# Tuning a nanobody against an antibiotic biosynthesis monooxygenase

The target is an antibiotic biosynthesis monooxygenase from Rhodobacterales, possibly just one domain of it.

Target sequence: MIYLVAMHRAHPGCEGVLKQSLVALIAPTRAEAGCIRYELHEARGHPGRFLFYEVWETQAHLDAHAASAHLAAYNETSRDWIAATELLPLDFVA

Starting nanobody (VHH): QVQLVETGGGLVQPGGSLRLSCTASGFTVSDNYMTWYRQAPGKQRELVAVIYAGSDRTNYTDSVRGRFTISRDNTKNMVYLQMNSLKPEDTAVYYCNVVGGDSWGQGTQVTVSS

A model of the two together, with the target as the first chain:
């Protein structure tokens, strides 16, 4: 099991456009092999601060996700909307 | 199925004007952030303009601000790009898309040359 959090912060004025682009990743990503969980949240009171919580069966499945067509399309345009991205790999505790 | 068909490109002299059209199907243009991108040979596709979901608010890349205007016609489910004061550096294939879309149309070629 691979656990991670991906955090994205929109440029000022790009909050809605980034949200729409991130939501579009949900359905195709959840259909991928080995996708156990793929959930998008926006920080309460902080528009444009988004968090994905992700659980993948294996590293190979996460690597295949990173090479997917829908993620490639997202990555081509996401730099126009994103001020900062942080990835936080997680260990399961409880 | 999402489809986008771009038209209106052509050969034009510097300082000329063109109006590009984008026919969208499979989704409602007015409910979405819509964009124009362009790609010159050997370069990455770059953002040109965006029109906001549910409003007439727009934004532009600096190199086209004041020269290009994005608009839409919700009754026809179409998006437009009015391009004025065209320069040789505007030469590219132009694409429209819905934000978050993972498929592109064929694009329309704009060539600005004497």
């Amino acid at each position: 099991m691979i656990y991670l959090v991906a955090m994205h912060r929109a440029h000022p004025g790009c909050e809605g456009v980034l949200k729409q682009s991130l939501v579009a990743l949900i359905a195709p990503t959840r259909a991928e092999a080995g996708c156990i969980r793929y959930e998008l949240h926006e920080a309460r009171g902080h528009p444009g601060r988004f968090l994905f919580y992700e659980v993948w069966e294996t590293q190979a499945h996460l690597d295949a996700h990173a090479a997917s067509a829908h993620l490639a399309a997202y990555n081509e345009t996401s730099r126009d909307w994103i001020a900062a991205t942080e990835l936080l790999p997680l260990d399961f505790v409880a | 199925q999402v489809q986008l068909v771009e038209t209106g490109g052509g050969l034009v002299q510097p300082g000329g004007s063109l109006r590009l059209s984008c026919t969208a199907s499979g989704f409602t243009v007015s409910d979405n952030y819509m964009t124009w991108y362009r790609q010159a040979p050997g370069k990455q596709r770059e953002l040109v303009a965006v029109i906001y979901a549910g409003s007439d608010r727009t934004n532009y890349t600096d190199s086209v601000r004041g020269r290009f205007t994005i608009s839409r016609d919700n009754t026809k489910n179409m998006v437009y790009l009015q391009m004025n004061s065209l320069k040789p550096e505007d030469t590219a294939v132009y694409y429209c898309n819905v934000v978050g879309g993972d498929s592109w149309g064929q694009g329309t070629q704009v060539t600005v040359s004497s």

The site is mostly helical. One stretch of the target presents G16, V17, Q20 and S21, with G13 in an adjoining loop, and another presents E76, T77, D80 and W81. The nanobody meets the first with its CDR loops and the second largely with its framework. Numbering is sequential along each chain and follows no antibody scheme.

All structures and outcomes here come from computer prediction, not from an assay. Each mutant is built on and compared with the reference, the best design so far, beginning with the starting nanobody.

## Y33→F

The nanobody's Y33, in CDR1, lies against the target's G16, V17 and Q20, and its backbone hydrogen-bonds to Q20. With Y33→F, predicted affinity falls far below the reference, and no reliable pose emerges. Only a hydroxyl is removed, which suggests it matters, although the contacts don't show why.

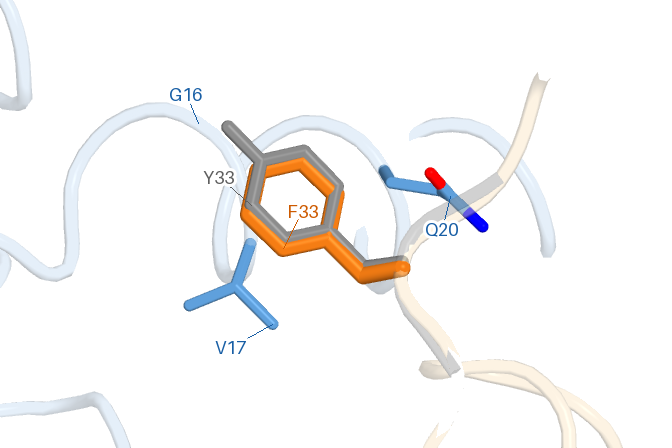
Y33→F overlaid on the reference pose near G16, V17 and Q20, with the old side chain gray, the new one orange and target residues blue. Here and below, any dashes link polar atoms that lie close in one sampled model; the text counts only contacts that most of the models share.

## Y52→D and D102→G

In CDR2, Y52 hydrogen-bonds to the backbone of the target's G13, while D102 in CDR3 grazes the target's H70 and A73. In silico, this mutant's affinity improves, and it becomes the reference.

D52 has no lasting target contact and G102 only brushes A73, so the contacts don't explain the gain. Shedding a poorly partnered carboxylate at 102 might help, but neither substitution is tested alone.

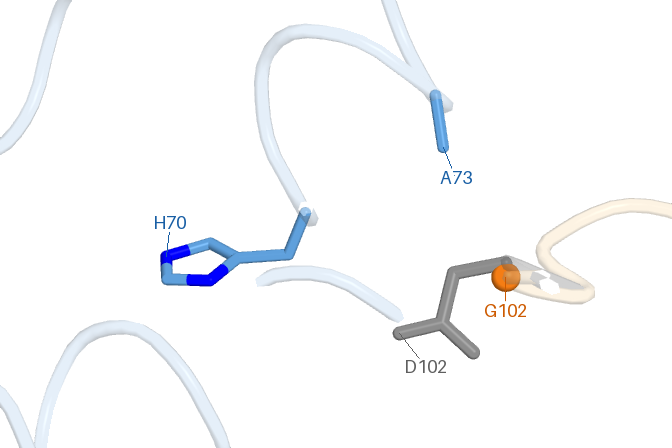
D102→G beside the target's H70 and A73.

## A53→P

A53 in CDR2 makes only slight contact with the target's Q20. Relative to the reference, A53→P is predicted to bind better, and it is carried forward. P53 has no consistent contact with the target. Proline restricts the backbone, so it may hold the loop in a useful shape.

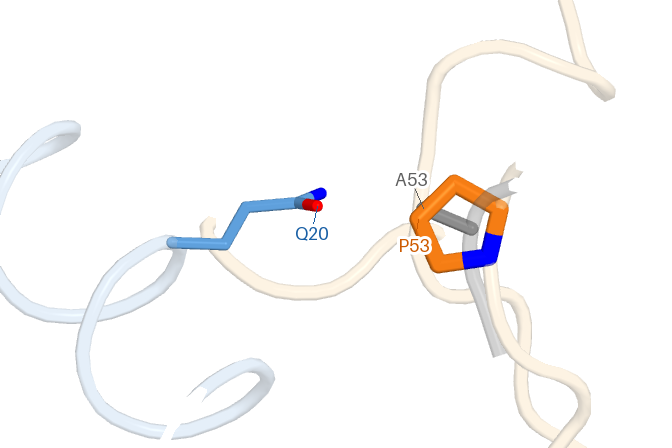
A53→P with the target's Q20.

## V99→K

V99 in CDR3 nestles against the target's V17, Q20 and S21, with a backbone hydrogen bond to Q20. Following V99→K, the modelled complex shows severely impaired binding and no dependable pose. A long, charged side chain probably fits badly where a compact hydrophobic one sat.

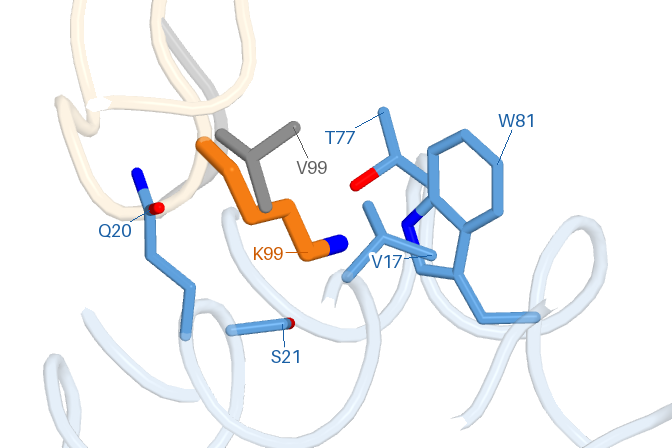
V99→K overlaid on the reference pose among the target's V17, Q20, S21, T77 and W81.

## Y33→R

Here arginine replaces the ring that covers the target's G16, V17 and Q20. Binding is predicted to be much poorer, and the nanobody's placement becomes uncertain. This uncharged patch seems to offer arginine no partner to make up for the lost ring.

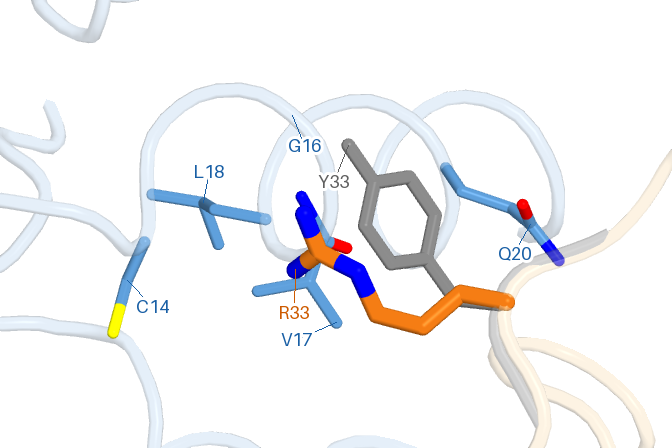
Y33→R overlaid on the reference pose near the target's C14, G16, V17, L18 and Q20.

## T35→K

T35 in CDR1 rests on the target's W81. With T35→K, computed affinity drops sharply, and the model finds no convincing pose. Lysine can lie along an indole ring, but it may be too long for this spot.

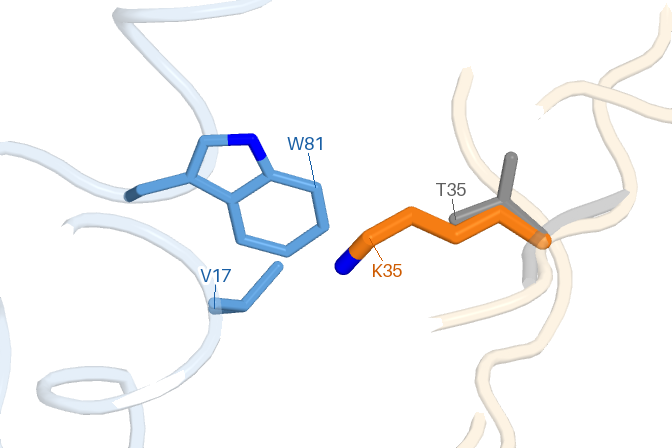
T35→K overlaid on the reference pose beside the target's V17 and W81.

## T35→D

This time aspartate replaces the threonine touching the target's W81. In silico, affinity declines steeply, again without a trustworthy pose. Aspartate is about threonine's size, so the likely problem is burying a charge against tryptophan.

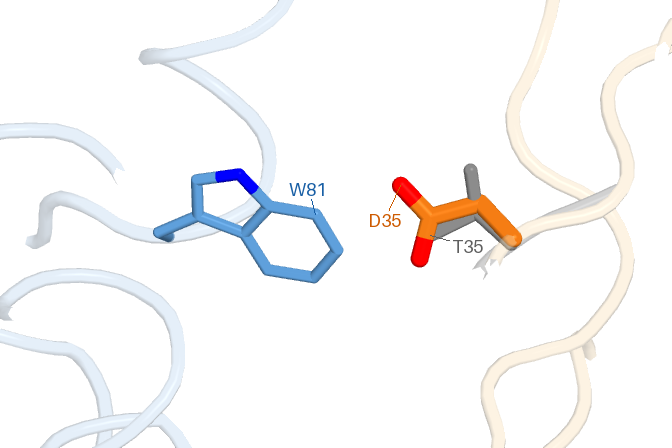
T35→D overlaid on the reference pose beside the target's W81.

## Y33→H and V99→I

Y33 and V99 both touch the target's V17 and Q20. Relative to the reference, this mutant is expected to bind far worse, and its pose is unresolved. Histidine shrinks the ring and isoleucine adds a carbon; either could disturb the fit.

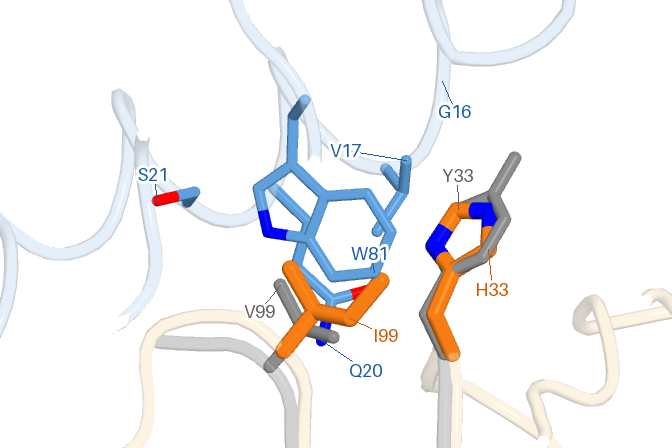
Y33→H and V99→I overlaid on the reference pose near the target's V17, Q20 and S21.

## Y33→L

Leucine takes the place of the tyrosine spanning the target's G16, V17 and Q20. The prediction shows badly impaired binding, with no settled pose. Hydrophobicity alone appears insufficient, perhaps because a flat ring can lie closer to a helix at a glycine.

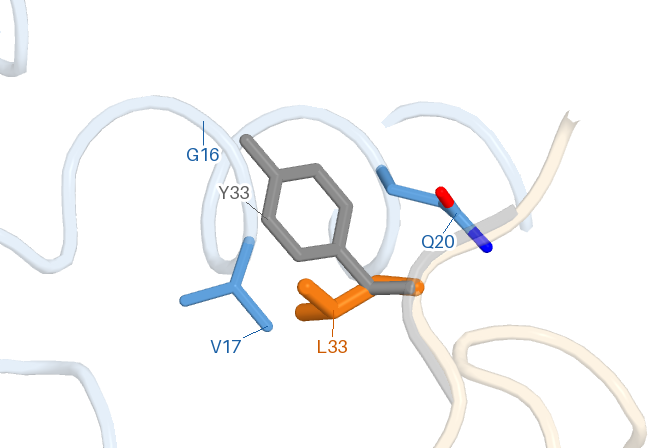
Y33→L overlaid on the reference pose near the target's G16, V17 and Q20.

## Y33→M and V98→I

Y33 leans on the target's G16, V17 and Q20, whereas V98 in CDR3 only skims Q20. If both are replaced, binding is predicted to be far poorer, and no clear pose is found. Given the earlier mutants, losing tyrosine could be enough, leaving the effect of I98 unknown.

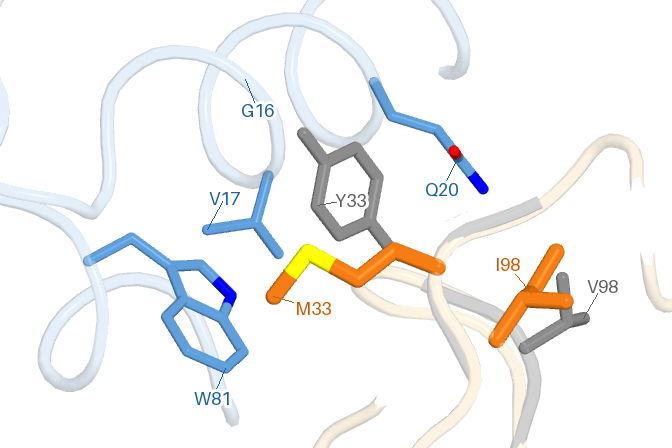
Y33→M and V98→I overlaid on the reference pose near the target's V17, Q20 and W81.

## Y33→P and R57→E

Y33 anchors CDR1 at the target's Q20, and R57 in CDR2 lightly touches the target's G13. Predicted affinity for this mutant is greatly reduced, with no credible pose. Proline removes both the aromatic ring and the backbone NH, which may suffice regardless of the charge reversal at 57.

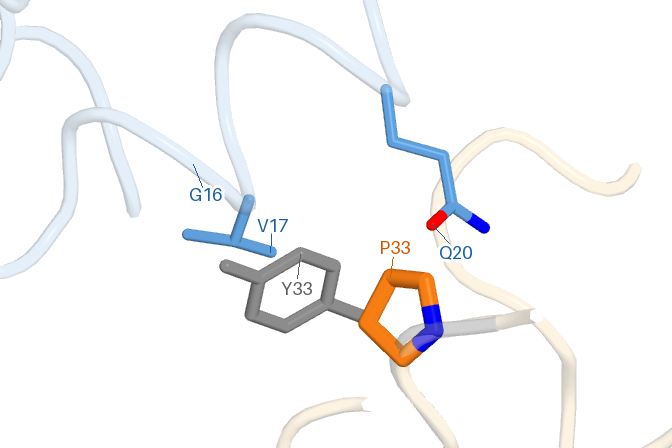
Y33→P overlaid on the reference pose near the target's G16, V17 and Q20.

## Y33→S

Serine offers a hydroxyl without the ring that meets the target's G16, V17 and Q20. In silico, affinity falls a long way, and the docking is unreliable. Serine is presumably too short to cover the patch or put its hydroxyl where tyrosine does.

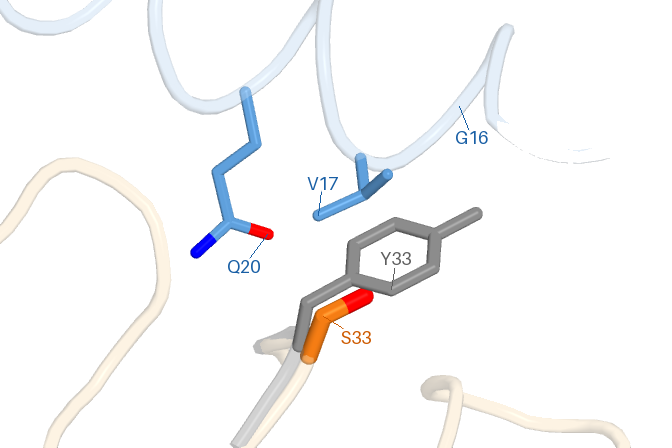
Y33→S overlaid on the reference pose near the target's G16, V17 and Q20.

## Y33→H and V98→F

Y33 presses on the target's G16, V17 and Q20, while V98 just reaches Q20. Relative to the reference, this mutant is predicted to bind much worse and yields no firm pose. Both H33 mutants fare alike, which casts suspicion on histidine without isolating it.

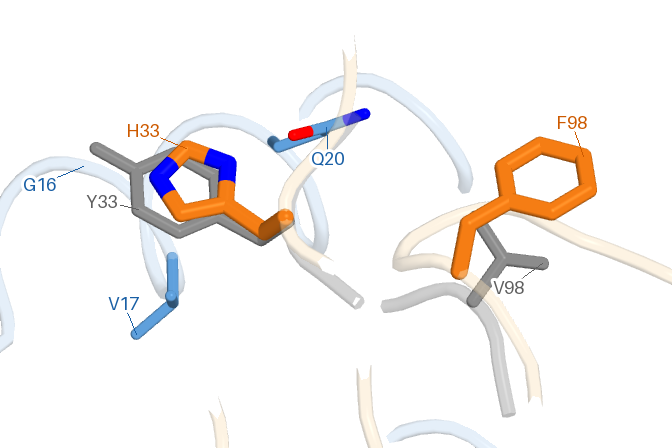
Y33→H and V98→F with the target's G16, V17 and Q20.

## V98→S

Now V98, with its marginal contact to the target's Q20, changes alone. The modelled complex shows impaired binding, though less drastically than with the substitutions at 33.

S98 still brushes Q20, but three contacts vanish elsewhere: T35 against the target's W81, and both R45's salt bridge and W104's hydrogen bond to the target's E76. Valine, which favors β-strands, may help position the nanobody's binding face.

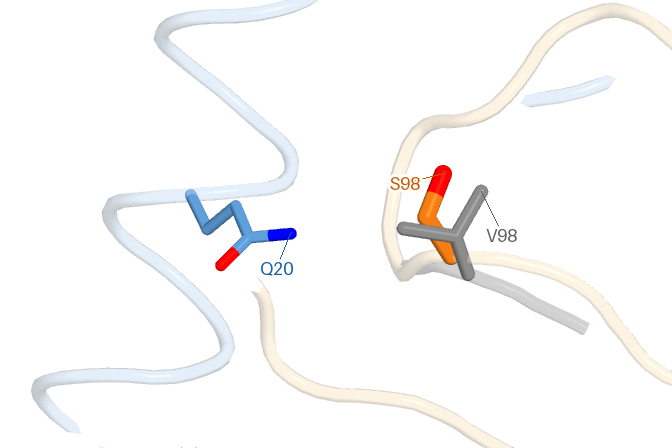
V98→S beside the target's Q20.

## Y33→F and V99→T

Both original residues lie on the target's V17 and Q20 and hydrogen-bond to Q20 through their backbones. With these substitutions, binding is expected to be far poorer, and the pose is indeterminate. Y33→F does as much alone, so this says little about threonine at 99.

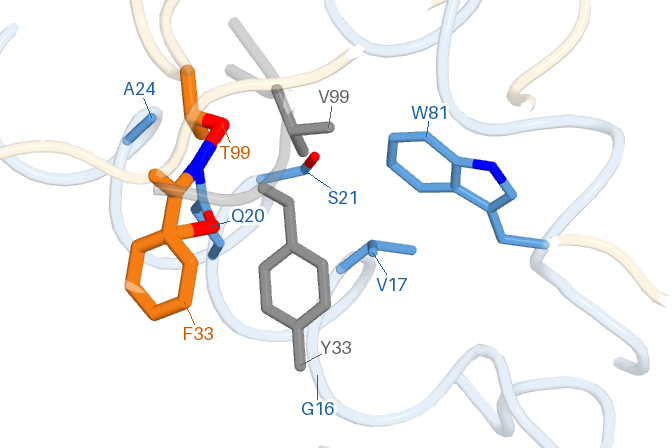
Y33→F and V99→T overlaid on the reference pose near the target's V17, Q20, S21 and A24.

## G102→A

The nanobody's G102 makes glancing contact with the target's A73. With G102→A, predicted affinity rises, giving a new reference. A102 still only grazes A73, so the gain may come from a less flexible CDR3.

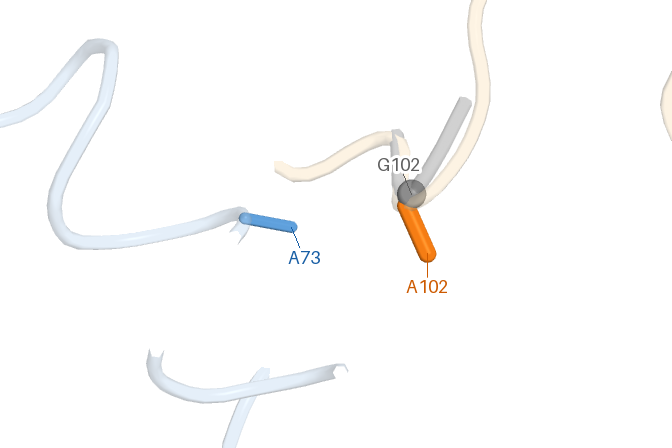
G102→A beside the target's A73.

## Y33→F and T35→V

Y33 covers the target's G16, V17 and Q20, and T35 touches its W81. In silico, this mutant's affinity drops far below the reference.

Yet a pose survives: F33 keeps tyrosine's contacts, including the backbone hydrogen bond, and V35 still meets W81. The contacts don't explain the loss. Each substitution removes a hydroxyl, and the earlier Y33→F result points toward position 33.

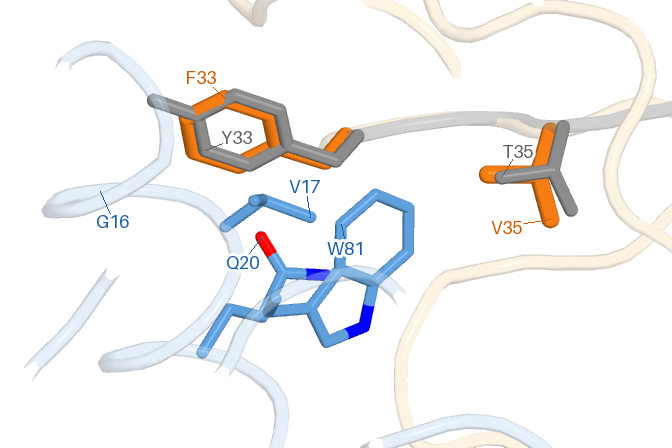
Y33→F and T35→V with the target's G16, V17, Q20 and W81.

## V50→W and A102→H

V50 in CDR2 scarcely reaches the target's W81, and A102 scarcely reaches its A73. Relative to the reference, this mutant is predicted to bind better, and both substitutions are kept.

W50 now packs against the target's C14, V17 and W81, and H102 against H70 and A73. The nanobody's Y37 trades its hydrogen bond to D80 for one to the T77 backbone, and L47 leaves D80. R57 gains a hydrogen bond to the G13 backbone, and V99 reaches W81. The larger rings plausibly fill spare room, though their contributions can't be separated.

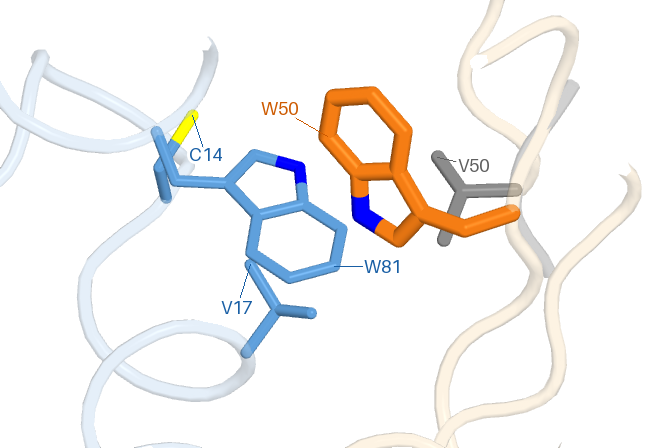
V50→W with the target's C14, V17 and W81.

## What this target wants from a binder

The best design carries V50→W, Y52→D, A53→P and D102→H, and is predicted to bind far better than the starting nanobody, with a confidently modelled interface.

Final sequence: QVQLVETGGGLVQPGGSLRLSCTASGFTVSDNYMTWYRQAPGKQRELVAWIDPGSDRTNYTDSVRGRFTISRDNTKNMVYLQMNSLKPEDTAVYYCNVVGGHSWGQGTQVTVSS

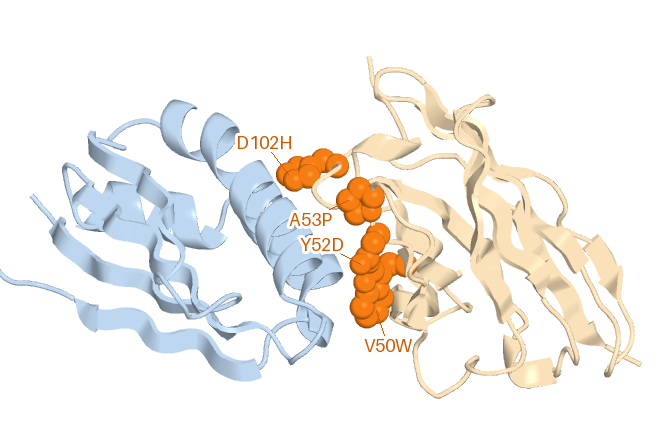
The final complex, with the target pale blue, the nanobody pale orange and side chains that differ from the start as orange spheres.

The predictions favor keeping tyrosine at 33 and a compact hydrophobic valine at 99. Both cover the target's V17 and hold its Q20 through backbone hydrogen bonds, while the nanobody's N32 adds another bond to Q20. Every mutant lacking Y33 fares far worse, even with phenylalanine.

The target's W81 appears to suit uncharged neighbors, supplied by the nanobody's T35, L47, W50 and V99. From the framework, Y37 and W104 rest on the target's T77, and R45's backbone hydrogen-bonds to its R79.

The predicted gains come at positions that start with little contact with the target: the aromatic pair W50 and H102, proline at 53, and aspartate at 52, whose own contribution is unknown. The predictions argue against replacing Y33, putting either charge at 35, placing lysine at 99, or swapping V98 for serine.